User: The target is the molybdopterin synthase catalytic subunit from Bacillales: MFEIIATPIDTGKVTEHVMHRNAGAVVTFIGTVRELTGEQKTLYLEYESYVPMATAKLEQIGREIAEKWPGTKSAIVHRIGRLEIGDAAVVIAVSSPHRAHAYEANRHAIERIKEMVPIWKKEHWENGEEWIGNQQGTVAYPTGKPEVDQ

The starting design is a 74-residue minibinder: SDIKIVAIREVLKRNFFPDLPDEKMKITRVSDNRFFVEIEAGSFYVEYHEKPDGVEYRYFTEEGKFIMPFFVKR

The predicted pose of the binder on its target:
């Protein structure tokens, strides 16, 4: 389950998706909309995304987790559109036989989302608005140049 | 055949849409380095930029908004 959705996130469904018989722990991260960003009072947020590529990058993060921590299972759901204070913007669930790996993998997921997933945040304040990108660039795939047709 | 289209298709297939059949990805040349890609999930532009150490692909929405870069090292 690696999704971009325009509706409220079902945190329970995301968490349940990663449950299995050999899971000793499940760690769920809920990124929420907070009222204060520094001294600015946020009224609401808008998230935009290019869904096909964002979904592909979420799926890539899932593969990174599975490779780094064998035996883990992960799910990532990010909401787009208008979010109010307290709404969940992102839910990340990771299950593992070992709780330390569930914590580590969950942290990896949120940091990678900020680094490479094409999602933009527009904050609406009392006195204005500003786009705050969470795109920090994309890690290049070290696959080399594709084979070209002769 | 267009060598940039072949490269664009392979990069998109390997790194973004691994389950998408080739016939479901239509790529049309717009200019020397700009191409229009159509798939069921949506449409977008790709710019092809040769660099000394590889190729930088730049993706844009249909409206021209920059999505992201993607670099393939030689």
């Amino acid at each position: 389950m690696f999704e971009i959705i325009a509706t409220p996130i079902d945190t329970g469904k995301v968490t349940e998706h990663v449950m299995h018989r050999n899971a000793g722990a499940v760690v769920t991260f809920i990124g929420t909309v907070r009222e204060l960003t520094g001294e600015q009072k946020t009224l609401y947020l808008e998230y935009e995304s290019y869904v096909p590529m964002a979904t592909a990058k979420l799926e890539q993060i899932g593969r990174e987790i599975a490779e780094k921590w064998p035996g883990t299972k992960s799910a990532i759901v990010h909401r787009i559109g208008r979010l109010e204070i307290g709404d969940a913007a992102v839910v990340i669930a990771v299950s593992s036989p070992h709780r330390a790996h569930a914590y580590e993998a969950n942290r990896h997921a949120i940091e990678r989302i900020k680094e490479m997933v094409p999602i933009w945040k527009k904050e609406h304040w009392e006195n204005g608005e500003e786009w705050i990108g969470n795109q920090q660039g994309t890690v290049a795939y070290p696959t080399g140049k594709p084979e070209v047709d002769q | 055949s267009d060598i940039k289209i072949v490269a664009i298709r392979e990069v998109l297939k390997r790194n973004f849409f691994p389950d998408l059949p080739d016939e479901k990805m239509k790529i049309t040349r717009v200019s020397d380095n700009r191409f229009f890609v159509e798939i069921e999930a949506g449409s977008f532009y790709v710019e092809y930029h040769e660099k000394p150490d590889g190729v930088e692909y730049r993706y844009f929405t249909e409206e021209g908004k920059f999505i992201m870069p993607f670099f393939v090292k030689r």

Where do they meet?

Model: The binder covers a largely hydrophobic patch around target Tyr50, Pro52, Met53, Ala56 and Pro118, with target Glu48 and Lys57 adding charge. Every structure and binding outcome here is computed, not measured. Each step mutates the baseline, meaning the best binder so far.

User: Ile3Leu and Ala7Gly change helix 1 residues with no lasting target contact. Is predicted binding stronger or weaker?

Model: Neither; about equal, so the baseline stays. The binder shifts, but both positions remain off the interface, which probably explains the tolerance.

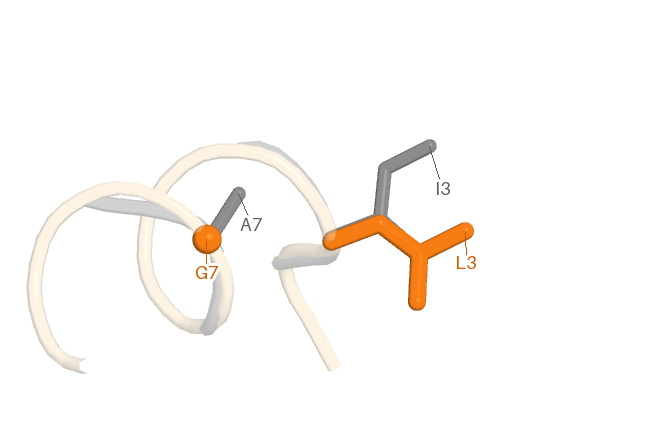
Binder mutations Ile3Leu and Ala7Gly, with old side chains gray and new ones orange; target residues, blue in close-ups, are too distant to appear. Here and below, any dashes link polar atoms that lie close in one sampled model; the text goes by what most predictions agree on, which may be fewer bonds.

User: Leu12 in helix 1 grazes target Met53; in strand 5, Met68 rests on target Pro118 and Val72 has no regular partner. Are Leu12Phe, Met68Phe and Val72Gln bad news for binding?

Model: Yes, predicted binding suffers. The variant has no reliable placement, so its contacts are unknown. The added rings may crowd the fit, but no single mutation can be blamed.

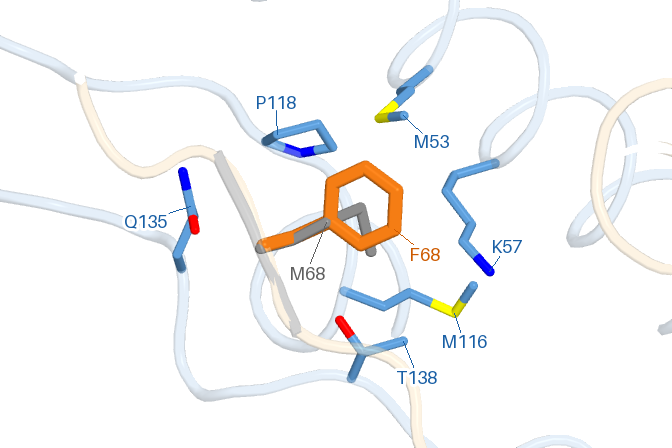
Binder Met68Phe, with target residues including Met53, Met116 and Pro118.

User: Gly42 in strand 3 brushes target Tyr50. Is binding impaired by Gly42Phe?

Model: Yes, it is predicted to be, and how the variant docks is uncertain. A bulky ring may not fit beside target Tyr50, or the backbone may need glycine's flexibility.

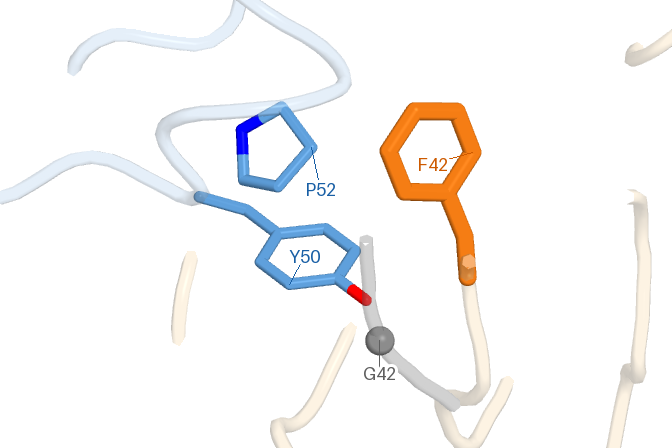
Binder Gly42Phe, with target Tyr50 and Pro52.

User: Phe16 in helix 1 lies against target Met53, Ala56 and Lys57, while Val72 is off the interface. Do Phe16Gln and Val72Ser make binding stronger or weaker?

Model: Weaker, by prediction, with no dependable arrangement to inspect. Polar glutamine is plausibly a poor substitute for a ring covering the target helix, though Val72Ser may contribute.

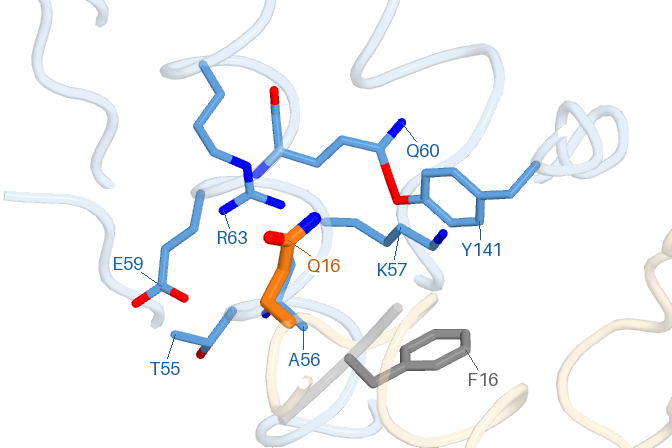
Binder Phe16Gln, with target residues including Ala56, Lys57 and Gln60.

User: Loop residue Phe17 makes light contact with target Pro52. Is Phe17Met bad news?

Model: Yes, modelled binding suffers, and the binder's position is unclear. Methionine is hydrophobic too, so the missing ingredient may be a broad, rigid ring.

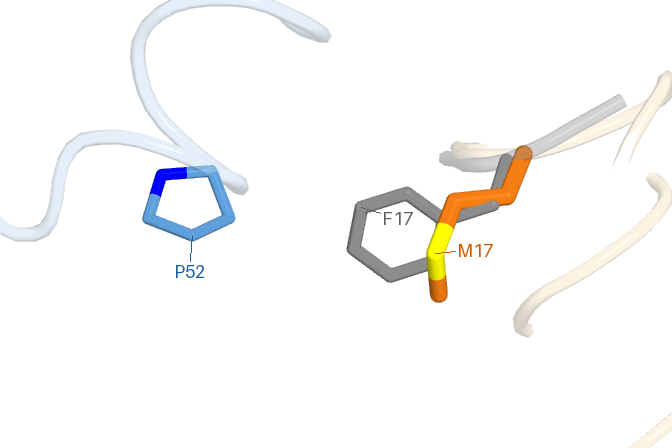
Binder Phe17Met, with target Pro52.

User: Ser43 in strand 3 makes a backbone hydrogen bond to target Tyr50, and Tyr59 in strand 4 leans on target Met53. Do Ser43Met and Tyr59Ile impair binding?

Model: Yes, computed binding is impaired, leaving no trustworthy contacts. Isoleucine may fail to reach target Met53 as tyrosine does, but the two mutations' effects cannot be separated.

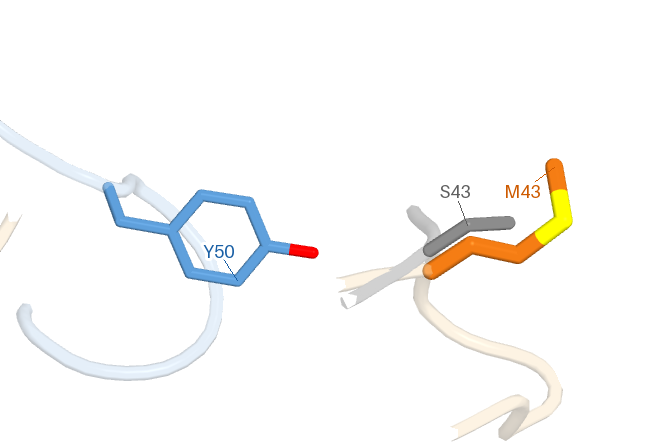
Binder Ser43Met, with target Tyr50.

User: Asn15 in helix 1 just reaches target Lys57. Which word fits binding with Asn15Met, stronger or weaker?

Model: Weaker is the prediction, without a clear binding geometry. A nonpolar side chain probably makes a poorer neighbor for the lysine's charged tip.

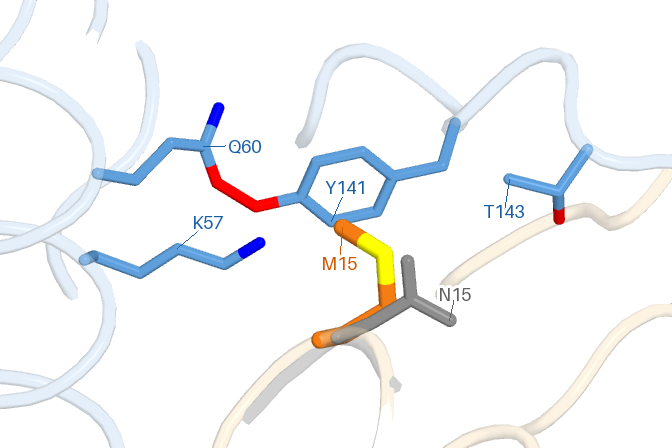
Binder Asn15Met, with target residues including Lys57 and Gln60.

User: Val11 in helix 1 and Val72 lack steady contacts, while Tyr59 meets target Met53. Do Val11Tyr, Tyr59Val and Val72Ser spell trouble?

Model: Yes, predicted binding suffers, and the docking is unresolved. Both variants that shrink Tyr59 fare worse, suggesting its ring matters, although each carries other mutations.

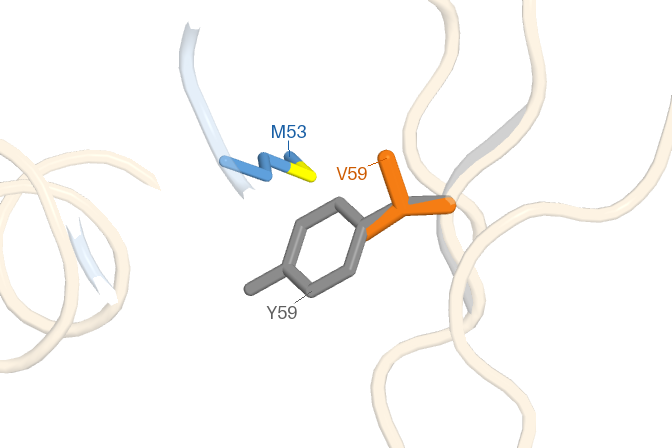
Binder Tyr59Val, with target Met53.

User: In strand 5, Ile67 nestles among target Tyr50, Met53 and Pro118, while Phe71 has no consistent contact. Is binding impaired by Ile67Leu with Phe71Lys?

Model: Yes, it is expected to be, and no convincing placement emerges. Leucine's different branching may fit poorly, or lysine at position 71 may disturb the binder's own fold.

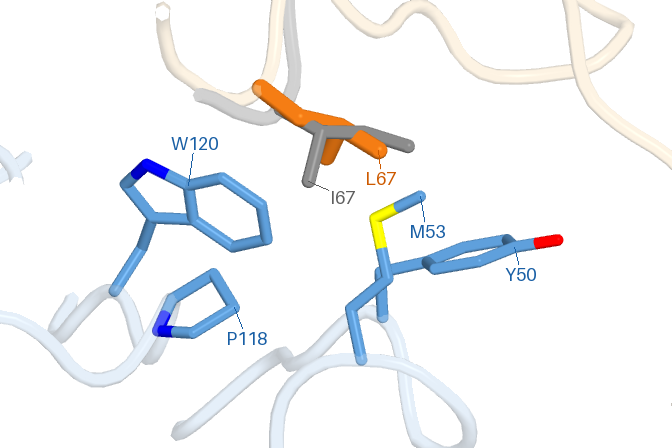
Binder Ile67Leu, with target Tyr50, Met53, Pro118 and Trp120.

User: Phe16Glu alone replaces the ring that covers target Met53, Ala56 and Lys57. Stronger or weaker?

Model: Weaker in the prediction, with contacts too uncertain to read. Glutamate could in principle pair with target Lys57, but this result and the glutamine variant suggest that position 16 needs hydrophobic bulk.

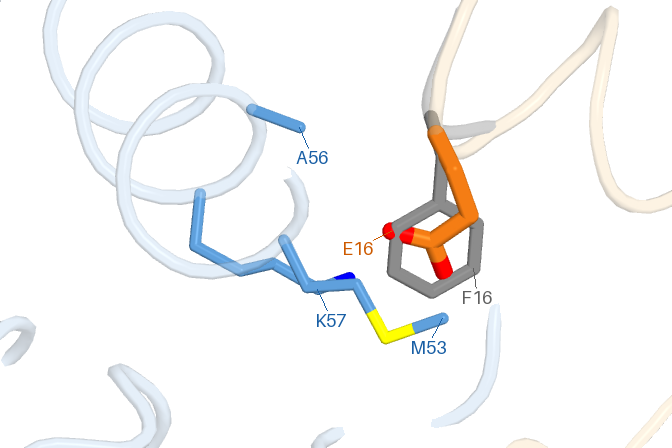
Binder Phe16Glu, with target Met53, Ala56 and Lys57.

User: Asn15 skims target Lys57, Ser43 has its backbone bond to target Tyr50, and Val46 in strand 3 has no steady partner. Are Asn15Glu, Ser43Lys and Val46Ala bad news?

Model: No, good news: predicted binding rises, and all three enter the baseline. The binder repositions, with Glu15 lightly touching target Lys57 and Gln60. Lys43 keeps the backbone bond, which needs no particular side chain, and Ala46 stays off the interface. Unlike methionine, glutamate at position 15 could attract the target lysine, but this step does not isolate it.

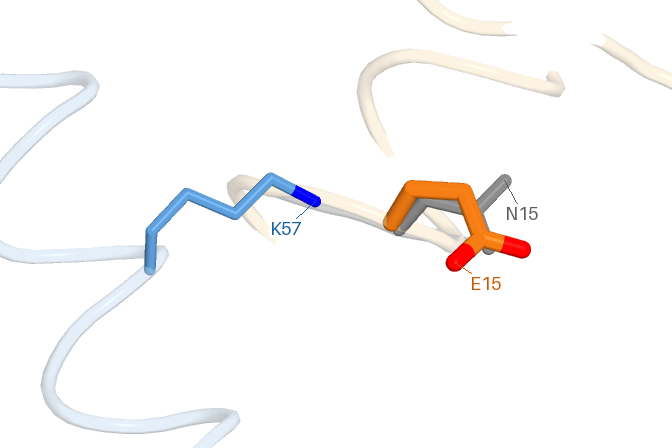
Binder Asn15Glu, with target Lys57.

User: In this baseline, Phe17 sits against target Pro52. Is binding impaired by Phe17Trp?

Model: Not at all; modelled binding is enhanced, and Trp17 is carried forward. It spans target Pro52, Met53 and Ala56, and as the binder shifts, its Pro69 meets target Thr138 and Val139. The larger ring system probably covers the target helix more fully, which also fits the poorer result with slender methionine.

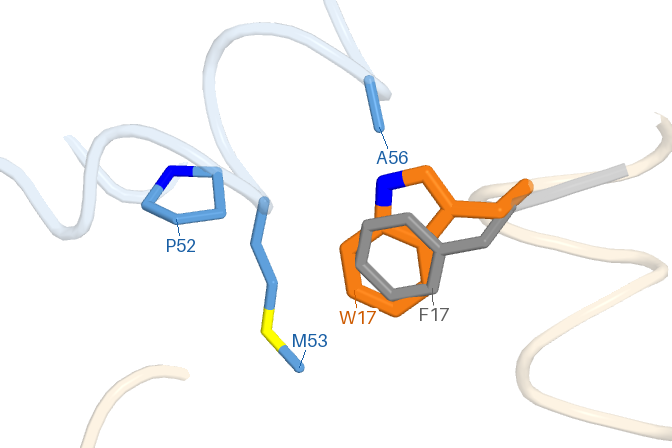
Binder Phe17Trp, with target Pro52, Met53 and Ala56.

User: Loop residue Ala41 rests on target Pro52, and Phe70 in strand 5 has no lasting contact. With Ala41Val and Phe70Ile, is binding stronger or weaker?

Model: Stronger, as computed, so both join the baseline. Val41 stays on target Pro52, Ile70 grazes target Lys57, and another shift removes the contacts that binder Pro69 has just gained. Valine may fill the space beside the target proline better, though either mutation could be responsible.

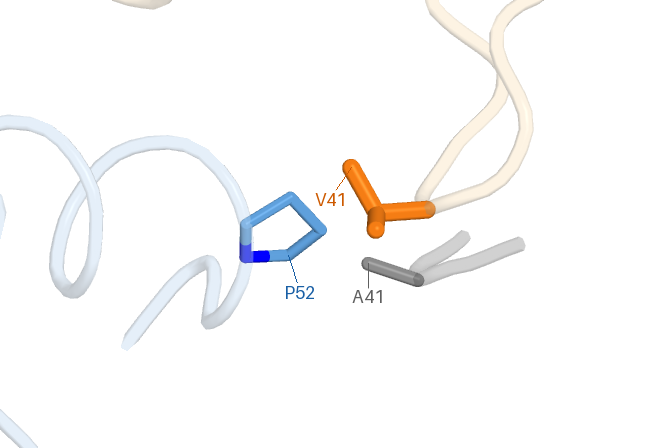
Binder Ala41Val, with target Pro52.

User: Phe44 in strand 3 presses on target Tyr50 and Met53, Met68 meets target Pro118, and Ile70 brushes target Lys57. Are Phe44Ala, Met68Arg and Ile70Val bad news?

Model: Yes, predicted binding suffers badly, with no credible docked structure. Removing a central ring and placing a charge by a nonpolar proline could both hurt, but each mutation's share is unknown.

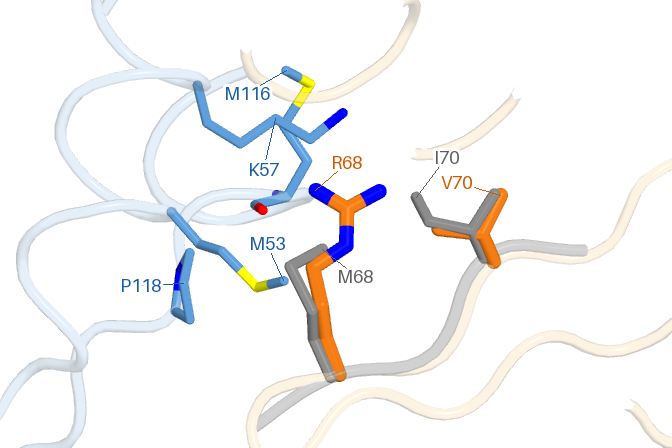
Binder Met68Arg and Ile70Val, with target Met53, Lys57, Met116 and Pro118.

User: Trp17 covers target Pro52, Met53 and Ala56. Does Trp17His impair binding?

Model: Yes, severely, according to the prediction, and the binder cannot be placed reliably. Histidine is aromatic but smaller and more polar, so this position seems to need a large hydrophobic surface rather than just any ring.

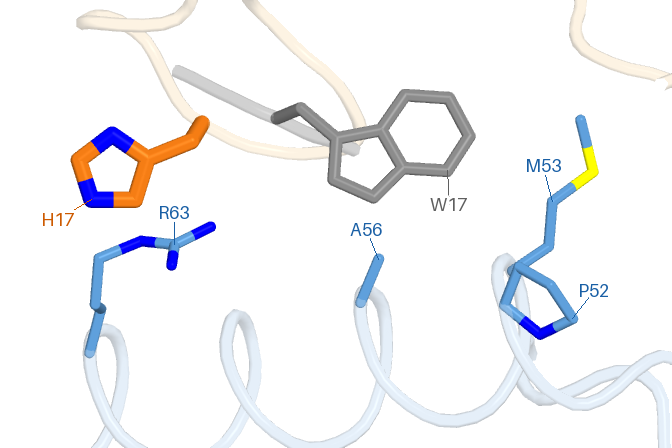
Binder Trp17His, with target Pro52, Met53, Ala56 and Arg63.

User: Loop residue Lys65 forms a salt bridge with target Glu48. Is binding stronger or weaker with Lys65Gln?

Model: Neither; predicted binding is about equal, and the baseline keeps Lys65. Gln65 loses the bridge and only skims target Pro146. The charge pair may add little because water competes for both partners.

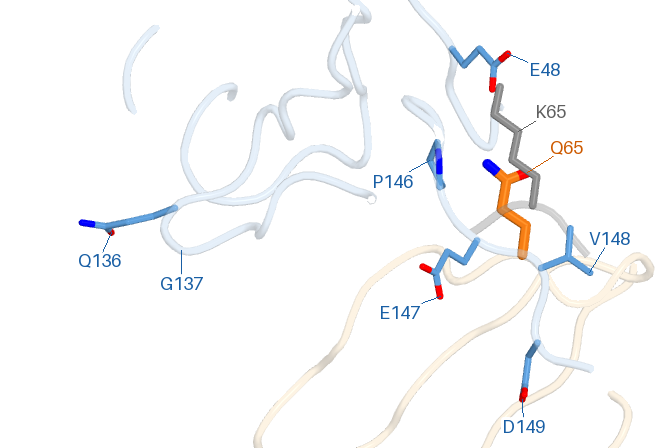
Binder Lys65Gln, with target residues including Glu48 and Pro146.

User: Which design comes out best overall?

Model: The one carrying Asn15Glu, Phe17Trp, Ala41Val, Ser43Lys, Val46Ala and Phe70Ile: SDIKIVAIREVLKREFWPDLPDEKMKITRVSDNRFFVEIEVGKFYAEYHEKPDGVEYRYFTEEGKFIMPIFVKR

Its predicted binding is far better than the starting design's, and its interface is modelled with confidence. Here Glu15 makes both a salt bridge and a backbone hydrogen bond with target Lys57. Binder Pro18 also rests against target Arg63, and binder Phe66 against target Tyr141.

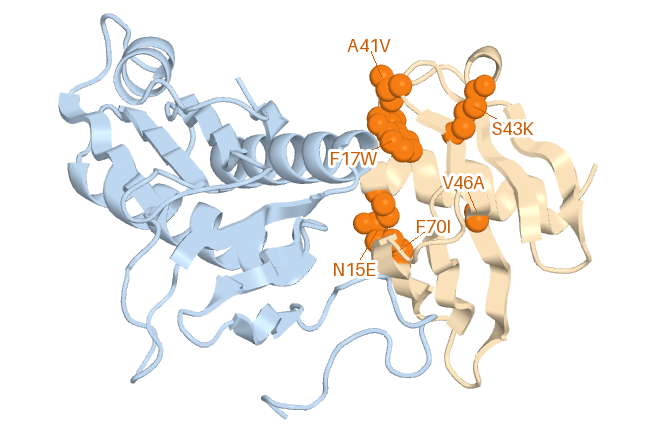
The whole final complex, with the target pale blue, the binder pale orange and side chains that differ from the start as orange spheres.

User: So what does this target want from a binder?

Model: The predictions favor broad hydrophobic coverage centered on target Met53. The clearest evidence, from single mutations, is for large nonpolar aromatics against the target helix: phenylalanine at binder position 16 and tryptophan at 17. Binder Phe44, Tyr59, Ile67 and Met68 extend that coverage across target Tyr50, Met53 and Pro118, and Val41 sits on target Pro52, though support for these comes from combined mutations.

Around that core, they favor glycine at binder position 42, the backbone bond from position 43 to target Tyr50, and probably an acidic residue at 15 facing target Lys57. The salt bridge from binder Lys65 appears optional. They argue against polar or smaller replacements at 16 and 17, a bulky ring at 42, methionine at 15 and, more tentatively, shrinking or charging the other hydrophobic contact residues.